Mutating a nanobody against a bacterial DUF4365 domain-containing protein

The target, a DUF4365 domain-containing protein or one domain of it: MRHQYSVTQTFQVAHHATRELCAWLWTRPETIDVHSVEDDPAYQKLDVDLLWSTEKASYQVEIKADRLGHRTGNLFFETISNKEKQTPGCFLYTSAHLFFYYFTESRKLYILPMPATRTWFLSRLDQFPERETTTPIPGGYYTTVGRLVSLALLCQEVKGLHIVTIPKGLVF

The starting nanobody: QVQLVESGGGLVQAGGSLRLSCAASGFTSPPKAIAWYRQAPGKEREWVAAIILPRDEIKYADSVKGRFTISRDNAKNTVYLQMNSLKPEDTAVYYCYVNADSRYWGQGTQVTVSA

The two are predicted to dock like this:
Amino acid sequence: MRHQYSVTQTFQVAHHATRELCAWLWTRPETIDVHSVEDDPAYQKLDVDLLWSTEKASYQVEIKADRLGHRTGNLFFETISNKEKQTPGCFLYTSAHLFFYYFTESRKLYILPMPATRTWFLSRLDQFPERETTTPIPGGYYTTVGRLVSLALLCQEVKGLHIVTIPKGLVF
Amino acid sequence: QVQLVESGGGLVQAGGSLRLSCAASGFTSPPKAIAWYRQAPGKEREWVAAIILPRDEIKYADSVKGRFTISRDNAKNTVYLQMNSLKPEDTAVYYCYVNADSRYWGQGTQVTVSA
Repeated sequence: MRHQYSVTQTFQVAHHATRELCAWLWTRPETIDVHSVEDDPAYQKLDVDLLWSTEKASYQVEIKADRLGHRTGNLFFETISNKEKQTPGCFLYTSAHLFFYYFTESRKLYILPMPATRTWFLSRLDQFPERETTTPIPGGYYTTVGRLVSLALLCQEVKGLHIVTIPKGLVF
Repeated sequence: QVQLVESGGGLVQAGGSLRLSCAASGFTSPPKAIAWYRQAPGKEREWVAAIILPRDEIKYADSVKGRFTISRDNAKNTVYLQMNSLKPEDTAVYYCYVNADSRYWGQGTQVTVSA
């Protein structure tokens, strides 16, 4: 069973992850600009957390931070972000060109090309076990529904992904 | 209060030169990037040239390499774009951009290159 976090802890983990990944992107030799848009309503509608501009292209990037999943060998791709309100999962609906799946304890970043990764996921959907998680909020909780996806299978079958270890000490 | 003020735009014949300036004031955080962007009528704003800090790494869009030079004068808090061998397709509003504690844009200066 997945470890349960408060909504405050979840936001703090996601915000710290975004700061680390922005700092890492600024170290890339191809980078000309990096900008967090996680608080911008226009980009929230697109499920985009940051903008990464390089000499050759500009990328919209969605970030998923996952504290414990690397230990299990699985990613968790959300299909329903809030079951009680029927809010669609960010992985299914993001407009992002790149999906950054970041395992914060191991510091392993999986850079997933979109929509190719989504197309692959949907083509194999029946193979991925469905799971629910809950997040406490004031006065209740919300339920997230997703699929457990084997890291080994993803790496074997999704072309064009990249794996990077994020150095410690990029942010305070 | 942060301000970026561009100057140096105008009308020039193809093959000519212009030098744009961007006076910066009010910054309390060091910049991460300083850049020039441009926007032609009916087109999206596009990157032209950048200085990535603190290494002062200079980069150019392919369309301007060899013709444009970005530079800065830290004593004057001013960023320059020297534009040589101008073409009609360089016609645009040129914007100074700084990414520091936030993103800052100037008001823009018009560059018009006649055939």

The site on the target comprises Trp26 and Tyr43 in helices, Ile32 to His35, Leu51 and Thr54 in strands, and Pro29 to Thr31 and Glu55 in loops. Numbering is sequential along each chain, without an antibody scheme, and residues below belong to the nanobody unless marked as the target's. Every structure and outcome here is a computed prediction, judged at the interface, and none is measured.

At the start, Lys32 and Ala33 of CDR1 rest against target Trp26, while framework Trp47 lies against target Ile32 and Glu55. CDR2 contributes Ile52 and Lys59, and CDR3 contributes Tyr97, Asn99 and Arg103. Each round mutates the current lead, initially this design, and is compared with it.

1. What happens with p.Lys59Phe, p.Asn99Gln and p.Arg103Tyr? Predicted affinity is far lower. In the current lead, Lys59 forms a salt bridge with target Glu55, Asn99 hydrogen-bonds to target Asp33 and the Val34 backbone, and Arg103 bonds to target His35. Phenylalanine has no charge, and glutamine's extra carbon may misplace its amide. The variant cannot be placed reliably on the target, so these reasons are inferences.

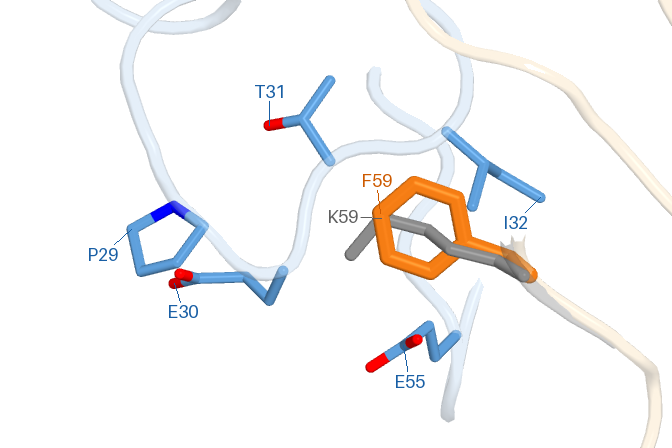
The p.Lys59Phe mutation is overlaid on the earlier pose near target Pro29 and Glu55, with the old side chain gray, the new one orange and target residues blue. Dashes in these pictures mark polar contacts in a single prediction; the discussion ignores those that don't recur across predictions.

2. How do p.Arg55Tyr, p.Tyr97Ser and p.Arg103Pro fare? They give much lower predicted affinity, with no dependable binding geometry. Arg55 in CDR2 only grazes target Trp26, but Tyr97 lies against target Asp33 and hydrogen-bonds to it. Serine's hydroxyl probably falls short, and proline cannot donate Arg103's bond to target His35.

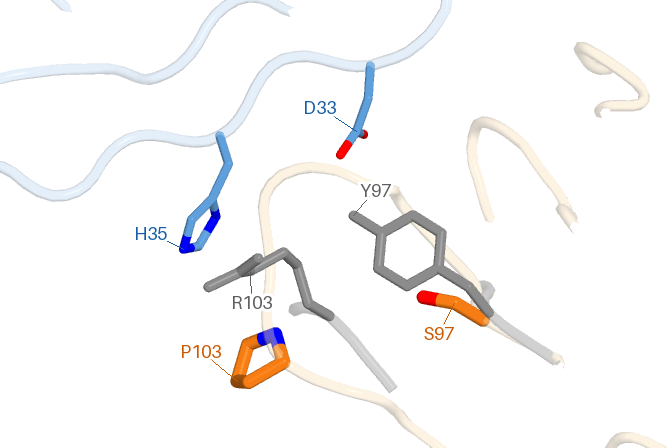
Overlaid on the earlier pose, p.Arg103Pro and p.Tyr97Ser appear with target Asp33 and His35.

3. What about p.Ile52Arg, p.Arg55Ser and p.Arg103Glu? Again predicted affinity is far lower, and the new contacts are uncertain. Ile52 sits against target Trp26 and Ile32, a nonpolar patch that may resist a buried charge. Glutamate at 103 reverses the charge next to target His35, near the acidic target Asp33.

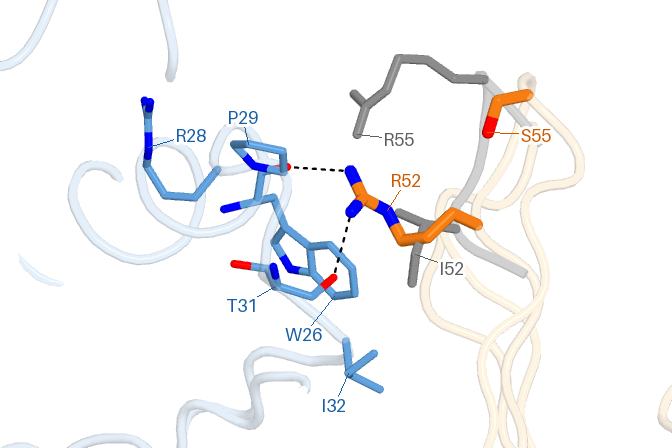
The mutations p.Ile52Arg and p.Arg55Ser are shown with target Trp26, Pro29 and Ile32.

4. Where do p.Lys59Arg, p.Tyr97Arg and p.Asn99Ile take the design? To much lower predicted affinity, without a trustworthy model of the complex. Arginine preserves the charge at 59 and could in principle pair with target Asp33 from 97. But the tyrosine ring is gone, and isoleucine cannot reproduce Asn99's hydrogen bonds, which suggests that complementary charge is not enough.

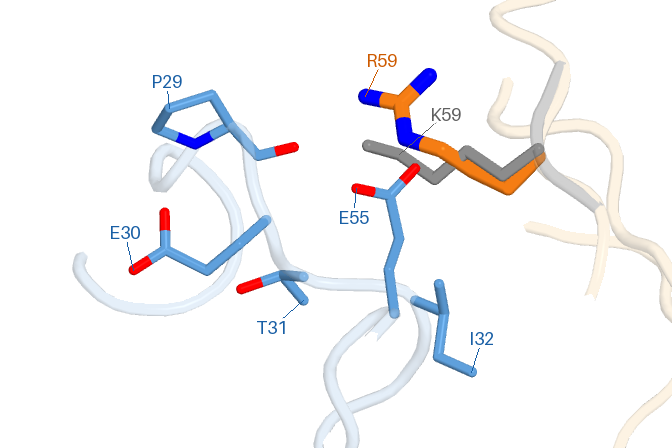
Here p.Lys59Arg is set on the earlier pose beside target Pro29 and Glu55.

5. What follows from p.Ile52Pro, p.Lys59Tyr and p.Tyr97Ile? Predicted affinity is far lower, so the starting design remains the current lead. No clear binding arrangement emerges. Proline may distort CDR2 beside target Trp26, tyrosine lacks the charge that pairs with target Glu55, and isoleucine offers target Asp33 no hydroxyl.

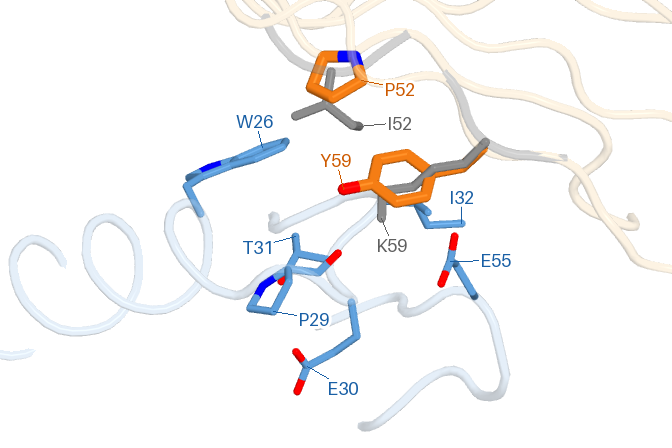
The earlier pose frames p.Lys59Tyr and p.Ile52Pro with target Trp26, Ile32 and Glu55.

6. How does the design respond to p.Ile52Gln, p.Pro54Ile and p.Ser102Ala? Predicted affinity is higher, and this becomes the current lead. Gln52 keeps the contact with target Trp26 and Ile32 and adds a hydrogen bond to the Trp26 backbone. Ile54 settles against that tryptophan, where proline has no lasting contact, and Arg55 now reaches target Pro29 and the Thr27 backbone. Position 102 stays off the target, so the gain probably comes from CDR2, though no mutation is isolated.

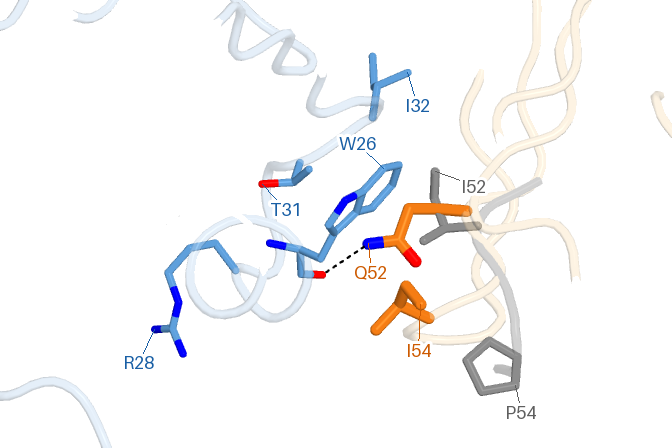
The mutations p.Ile52Gln and p.Pro54Ile are shown with target Trp26, Thr31 and Ile32.

7. What do p.Ala33Thr, p.Ala50Val and p.Ala100Ser do? Predicted affinity is about the same, and the current lead stays. Thr33 trades alanine's contact with target Trp26 for hydrogen bonds to target Asp33 and the Ile32 backbone. Val50 in CDR2 fits against target Ile32, which alanine hardly reaches, while position 100 stays clear. Trp47 gains a bond to the target Glu55 backbone, but Gln52 loses its bond to target Trp26, so gains and losses may cancel.

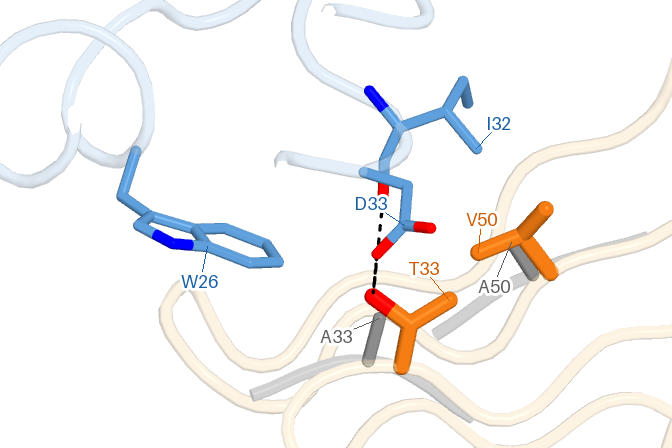
Target Trp26, Ile32 and Asp33 are drawn with p.Ala33Thr and p.Ala50Val.

8. And if the mutations are p.Ala50Lys, p.Arg55Gln and p.Arg103Lys? Predicted affinity is far lower, and the nanobody's placement is uncertain. Lysine at 50 probably crowds a long, charged chain against nonpolar target Ile32. The other mutations may disturb Arg55's bond to the target Thr27 backbone and Arg103's fit against target His35.

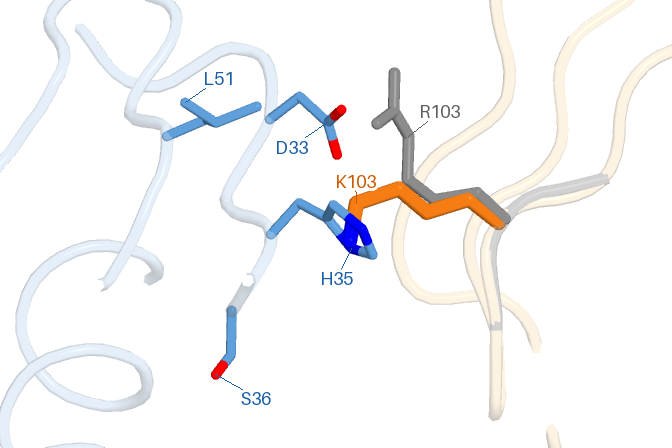
On the earlier pose, p.Arg103Lys appears with target Asp33, His35 and Leu51.

9. Which way do p.Lys32Phe, p.Ile54Leu and p.Tyr97Asn move things? Toward much lower predicted affinity, with no reliable complex. Lys32 and Ile54 both lean on target Trp26, so nonpolar replacements seem reasonable, although their shapes differ. Asparagine is much shorter than Tyr97 and may fail to reach target Asp33.

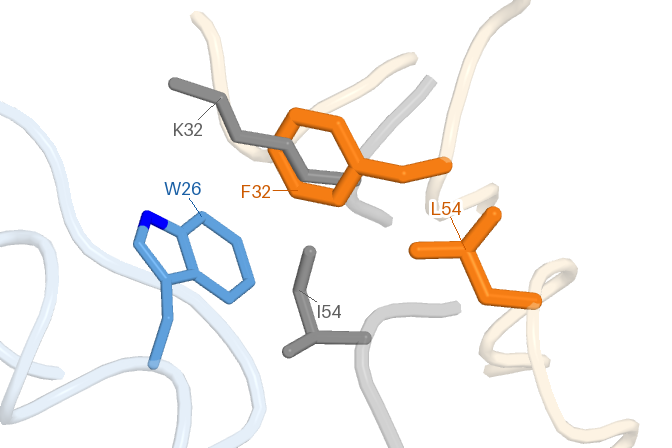
Target Trp26 is shown with p.Lys32Phe and p.Ile54Leu, overlaid on the earlier pose.

10. What comes of p.Ile54Asn, p.Lys59His and p.Arg103Ser? Predicted affinity is far lower. With no settled structure, the old contacts are the only guide: asparagine replaces a nonpolar partner of target Trp26, mostly neutral histidine is unlikely to keep the salt bridge to target Glu55, and serine offers target His35 little surface.

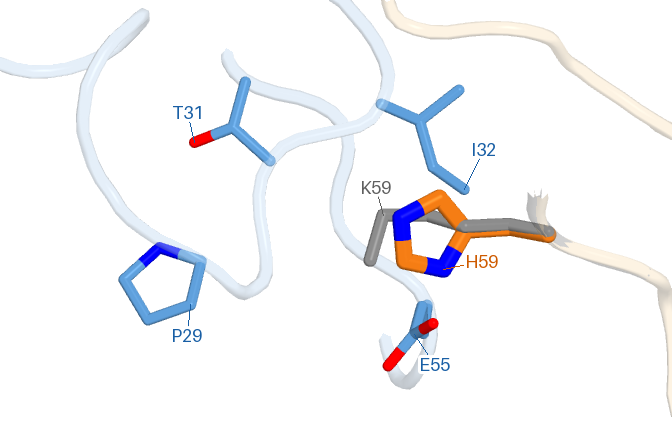
Here p.Lys59His is set on the earlier pose near target Pro29, Thr31 and Glu55.

11. How about p.Arg55Ile, p.Asn99Leu and p.Arg103Tyr? The result is much lower predicted affinity and an unresolved binding mode. Leucine resembles asparagine in size, but its side chain cannot hydrogen-bond to target Asp33 or Val34. Removing the arginines that meet target Thr27, Pro29 and His35 may add to the cost.

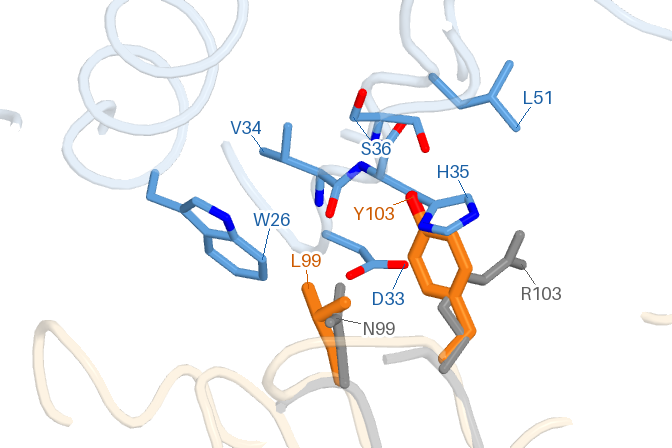
The earlier pose frames p.Asn99Leu and p.Arg103Tyr with target Asp33, Val34 and His35.

12. What is the effect of p.Ile54Leu, p.Lys59Tyr and p.Arg103Met? Predicted affinity is far lower, and the variant finds no convincing position. Leucine and methionine could plausibly still lie against target Trp26 and His35. Tyrosine gives up the ammonium group that serves target Glu55 and the Pro29 backbone, a possible cause that this round cannot separate from the others.

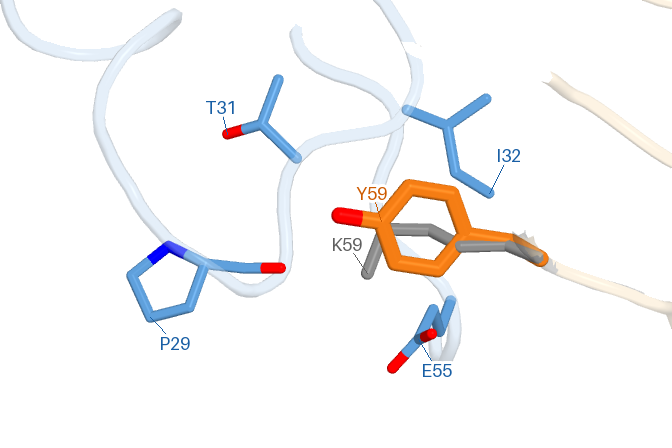
Overlaid on the earlier pose, p.Lys59Tyr appears with target Pro29, Ile32 and Glu55.

13. Where do p.Ala33Thr, p.Arg55Asn and p.Asp56Gly leave the design? With higher predicted affinity, so all three join the current lead. Thr33 exchanges alanine's contact with target Trp26 for a hydrogen bond to target Asp33. Asn55 gives up arginine's contacts and only brushes target Trp26, while position 56 stays off the target. Gln52 moves its backbone bond from target Trp26 to Ile32, Lys59 gains the target Thr31 backbone but loses its salt bridge, and Asn99 gains a bond to target His35. Since Thr33 also appears in the neutral round 7, the CDR2 mutations may help the nanobody settle along this strand.

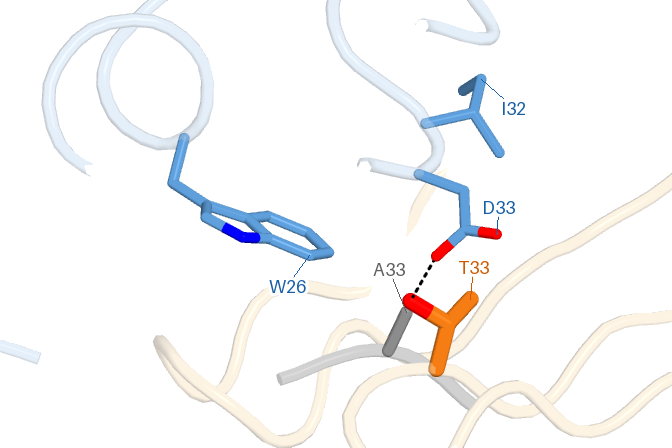
The mutation p.Ala33Thr is shown with target Trp26, Ile32 and Asp33.

14. What happens with p.Lys32Val, p.Ala50Val and p.Ala100Ser? Predicted affinity is higher, making this the current lead. Val50 closes the gap that alanine leaves beside target Ile32, and Trp47 gains a hydrogen bond to the target Glu55 backbone. Position 32 only skims target Trp26 before and after, and Ser100 just reaches target His35. The nonpolar fit at 50 is a plausible cause, but Val50 and Ser100 also occur in round 7, so any benefit from them seems to depend on context.

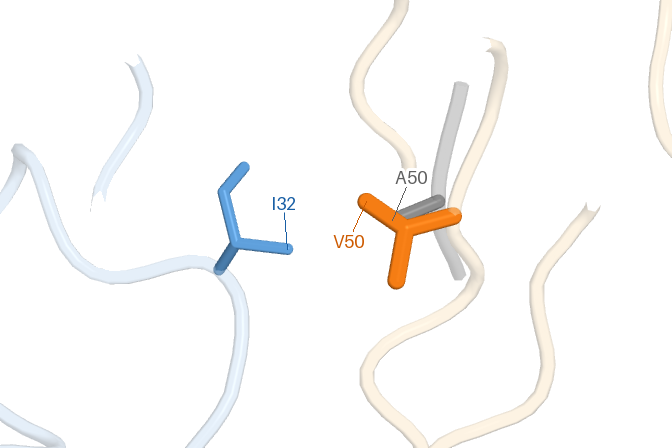
Target Ile32 is drawn beside p.Ala50Val.

15. How do p.Val32Ile, p.Ile54Val and p.Asn99Thr fare? Predicted affinity is far lower, with no dependable geometry. Position 32 is marginal, and valine at 54 trims a side chain resting on target Trp26. Asn99 by now bonds to target Asp33, His35 and the Val34 backbone, a network that short, branched threonine probably cannot span.

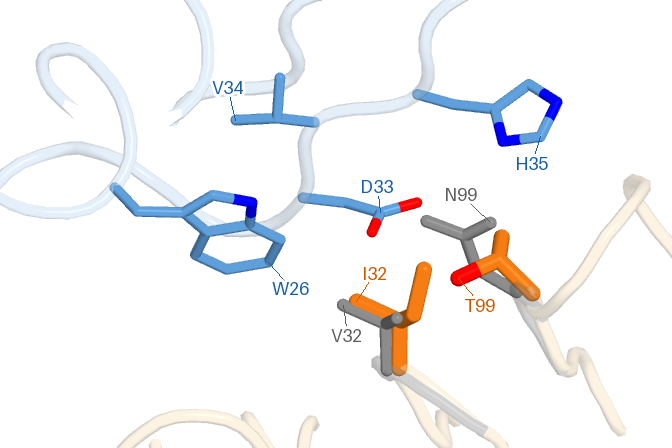
On the earlier pose, p.Asn99Thr and p.Val32Ile appear with target Trp26, Asp33, Val34 and His35.

16. What follows from p.Thr33Glu, p.Asn99Ser and p.Asp101Gln? Much lower predicted affinity, and a complex too uncertain to read. Glutamate puts a negative charge where Thr33 meets target Asp33, inviting repulsion, and serine probably cannot replace Asn99's amide. Asp101 has only glancing contact with target His35 and may matter less.

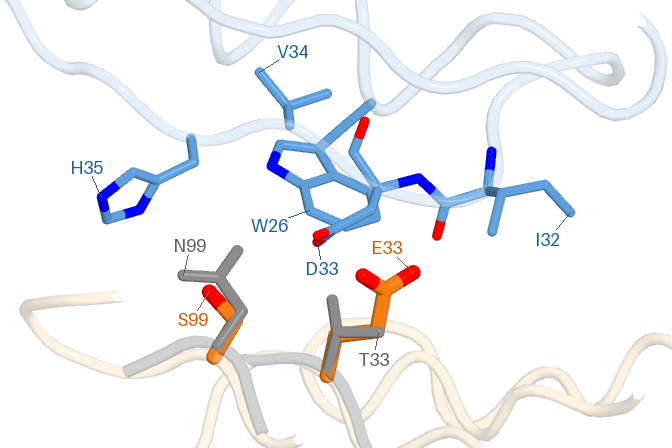
The earlier pose frames p.Asn99Ser and p.Thr33Glu with target Asp33, Val34 and His35.

17. What do p.Ile54Arg, p.Ser100Leu and p.Asp101Phe bring? Predicted affinity is lower. Arg54 keeps the contact with target Trp26 and adds a hydrogen bond to the target Val171 backbone, while positions 100 and 101 still scarcely meet target His35. The contacts do not explain the decline.

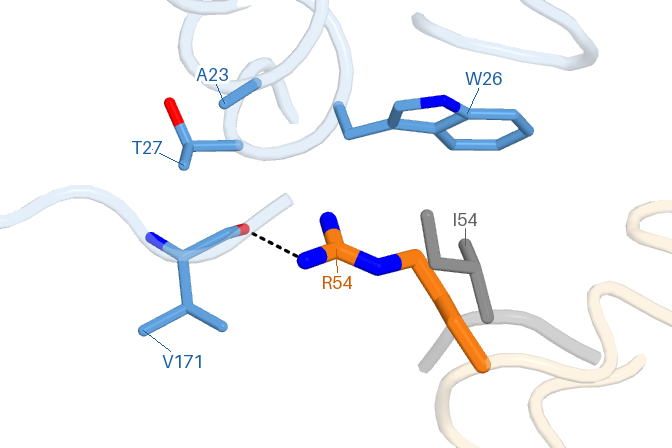
The mutation p.Ile54Arg is shown with target Trp26, Thr27 and Val171.

18. How does the design respond to p.Tyr97Ala, p.Ser100Arg and p.Ala102Gln? Its predicted affinity is far lower, and its placement is unreliable. Alanine removes both the ring and the hydroxyl that meet target Asp33. Positions 100 and 102 lie at the fringe of target His35, where larger side chains might also crowd CDR3.

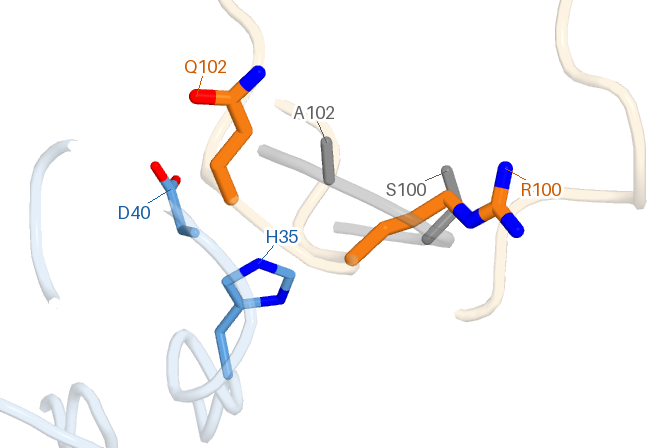
Overlaid on the earlier pose, p.Ser100Arg and p.Ala102Gln appear with target His35 and Asp40.

The best design comes from round 14 and carries the mutations of rounds 6, 13 and 14. Its predicted affinity is far higher than the starting nanobody's, and its interface is modelled with confidence.

Its sequence: QVQLVESGGGLVQAGGSLRLSCAASGFTSPPVTIAWYRQAPGKEREWVAVIQLINGEIKYADSVKGRFTISRDNAKNTVYLQMNSLKPEDTAVYYCYVNSDARYWGQGTQVTVSA

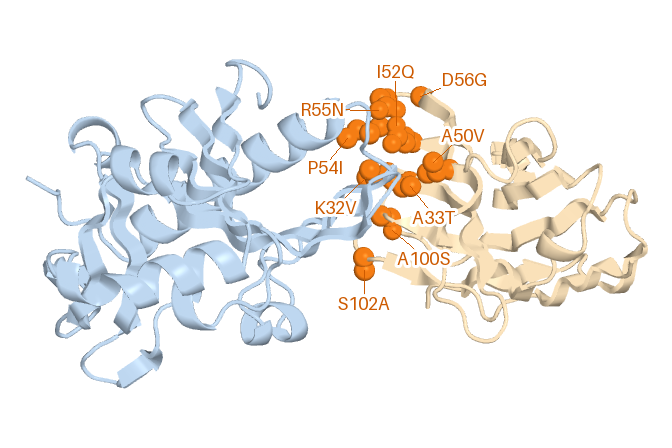
The whole final complex shows the target in pale blue, the nanobody in pale orange and side chains that differ from the start as orange spheres.

So what does this target want from a binder? Along its Asp33 to His35 strand, the predictions favor well-placed hydrogen-bonding groups: a small hydroxyl at Thr33, an aromatic hydroxyl at Tyr97 and a short amide at Asn99. Over target Trp26 and Ile32 they favor nonpolar cover from Trp47, Val50 and Ile54, with Gln52 lying against the tryptophan while bonding to the target Thr31 and Ile32 backbone.

Long, positive side chains complete the final model. Lys59 bonds to the target Pro29 and Thr31 backbone and again shows its salt bridge to target Glu55, while Arg103 rests on target His35 and Leu51 and bonds to target Tyr43.

The predictions disfavor every variant that replaces Lys59, Tyr97, Asn99 or Arg103, and those that put a charge at 33, 50, 52 or 54. Because these mutations always come in combination, each warning is an inference about that position.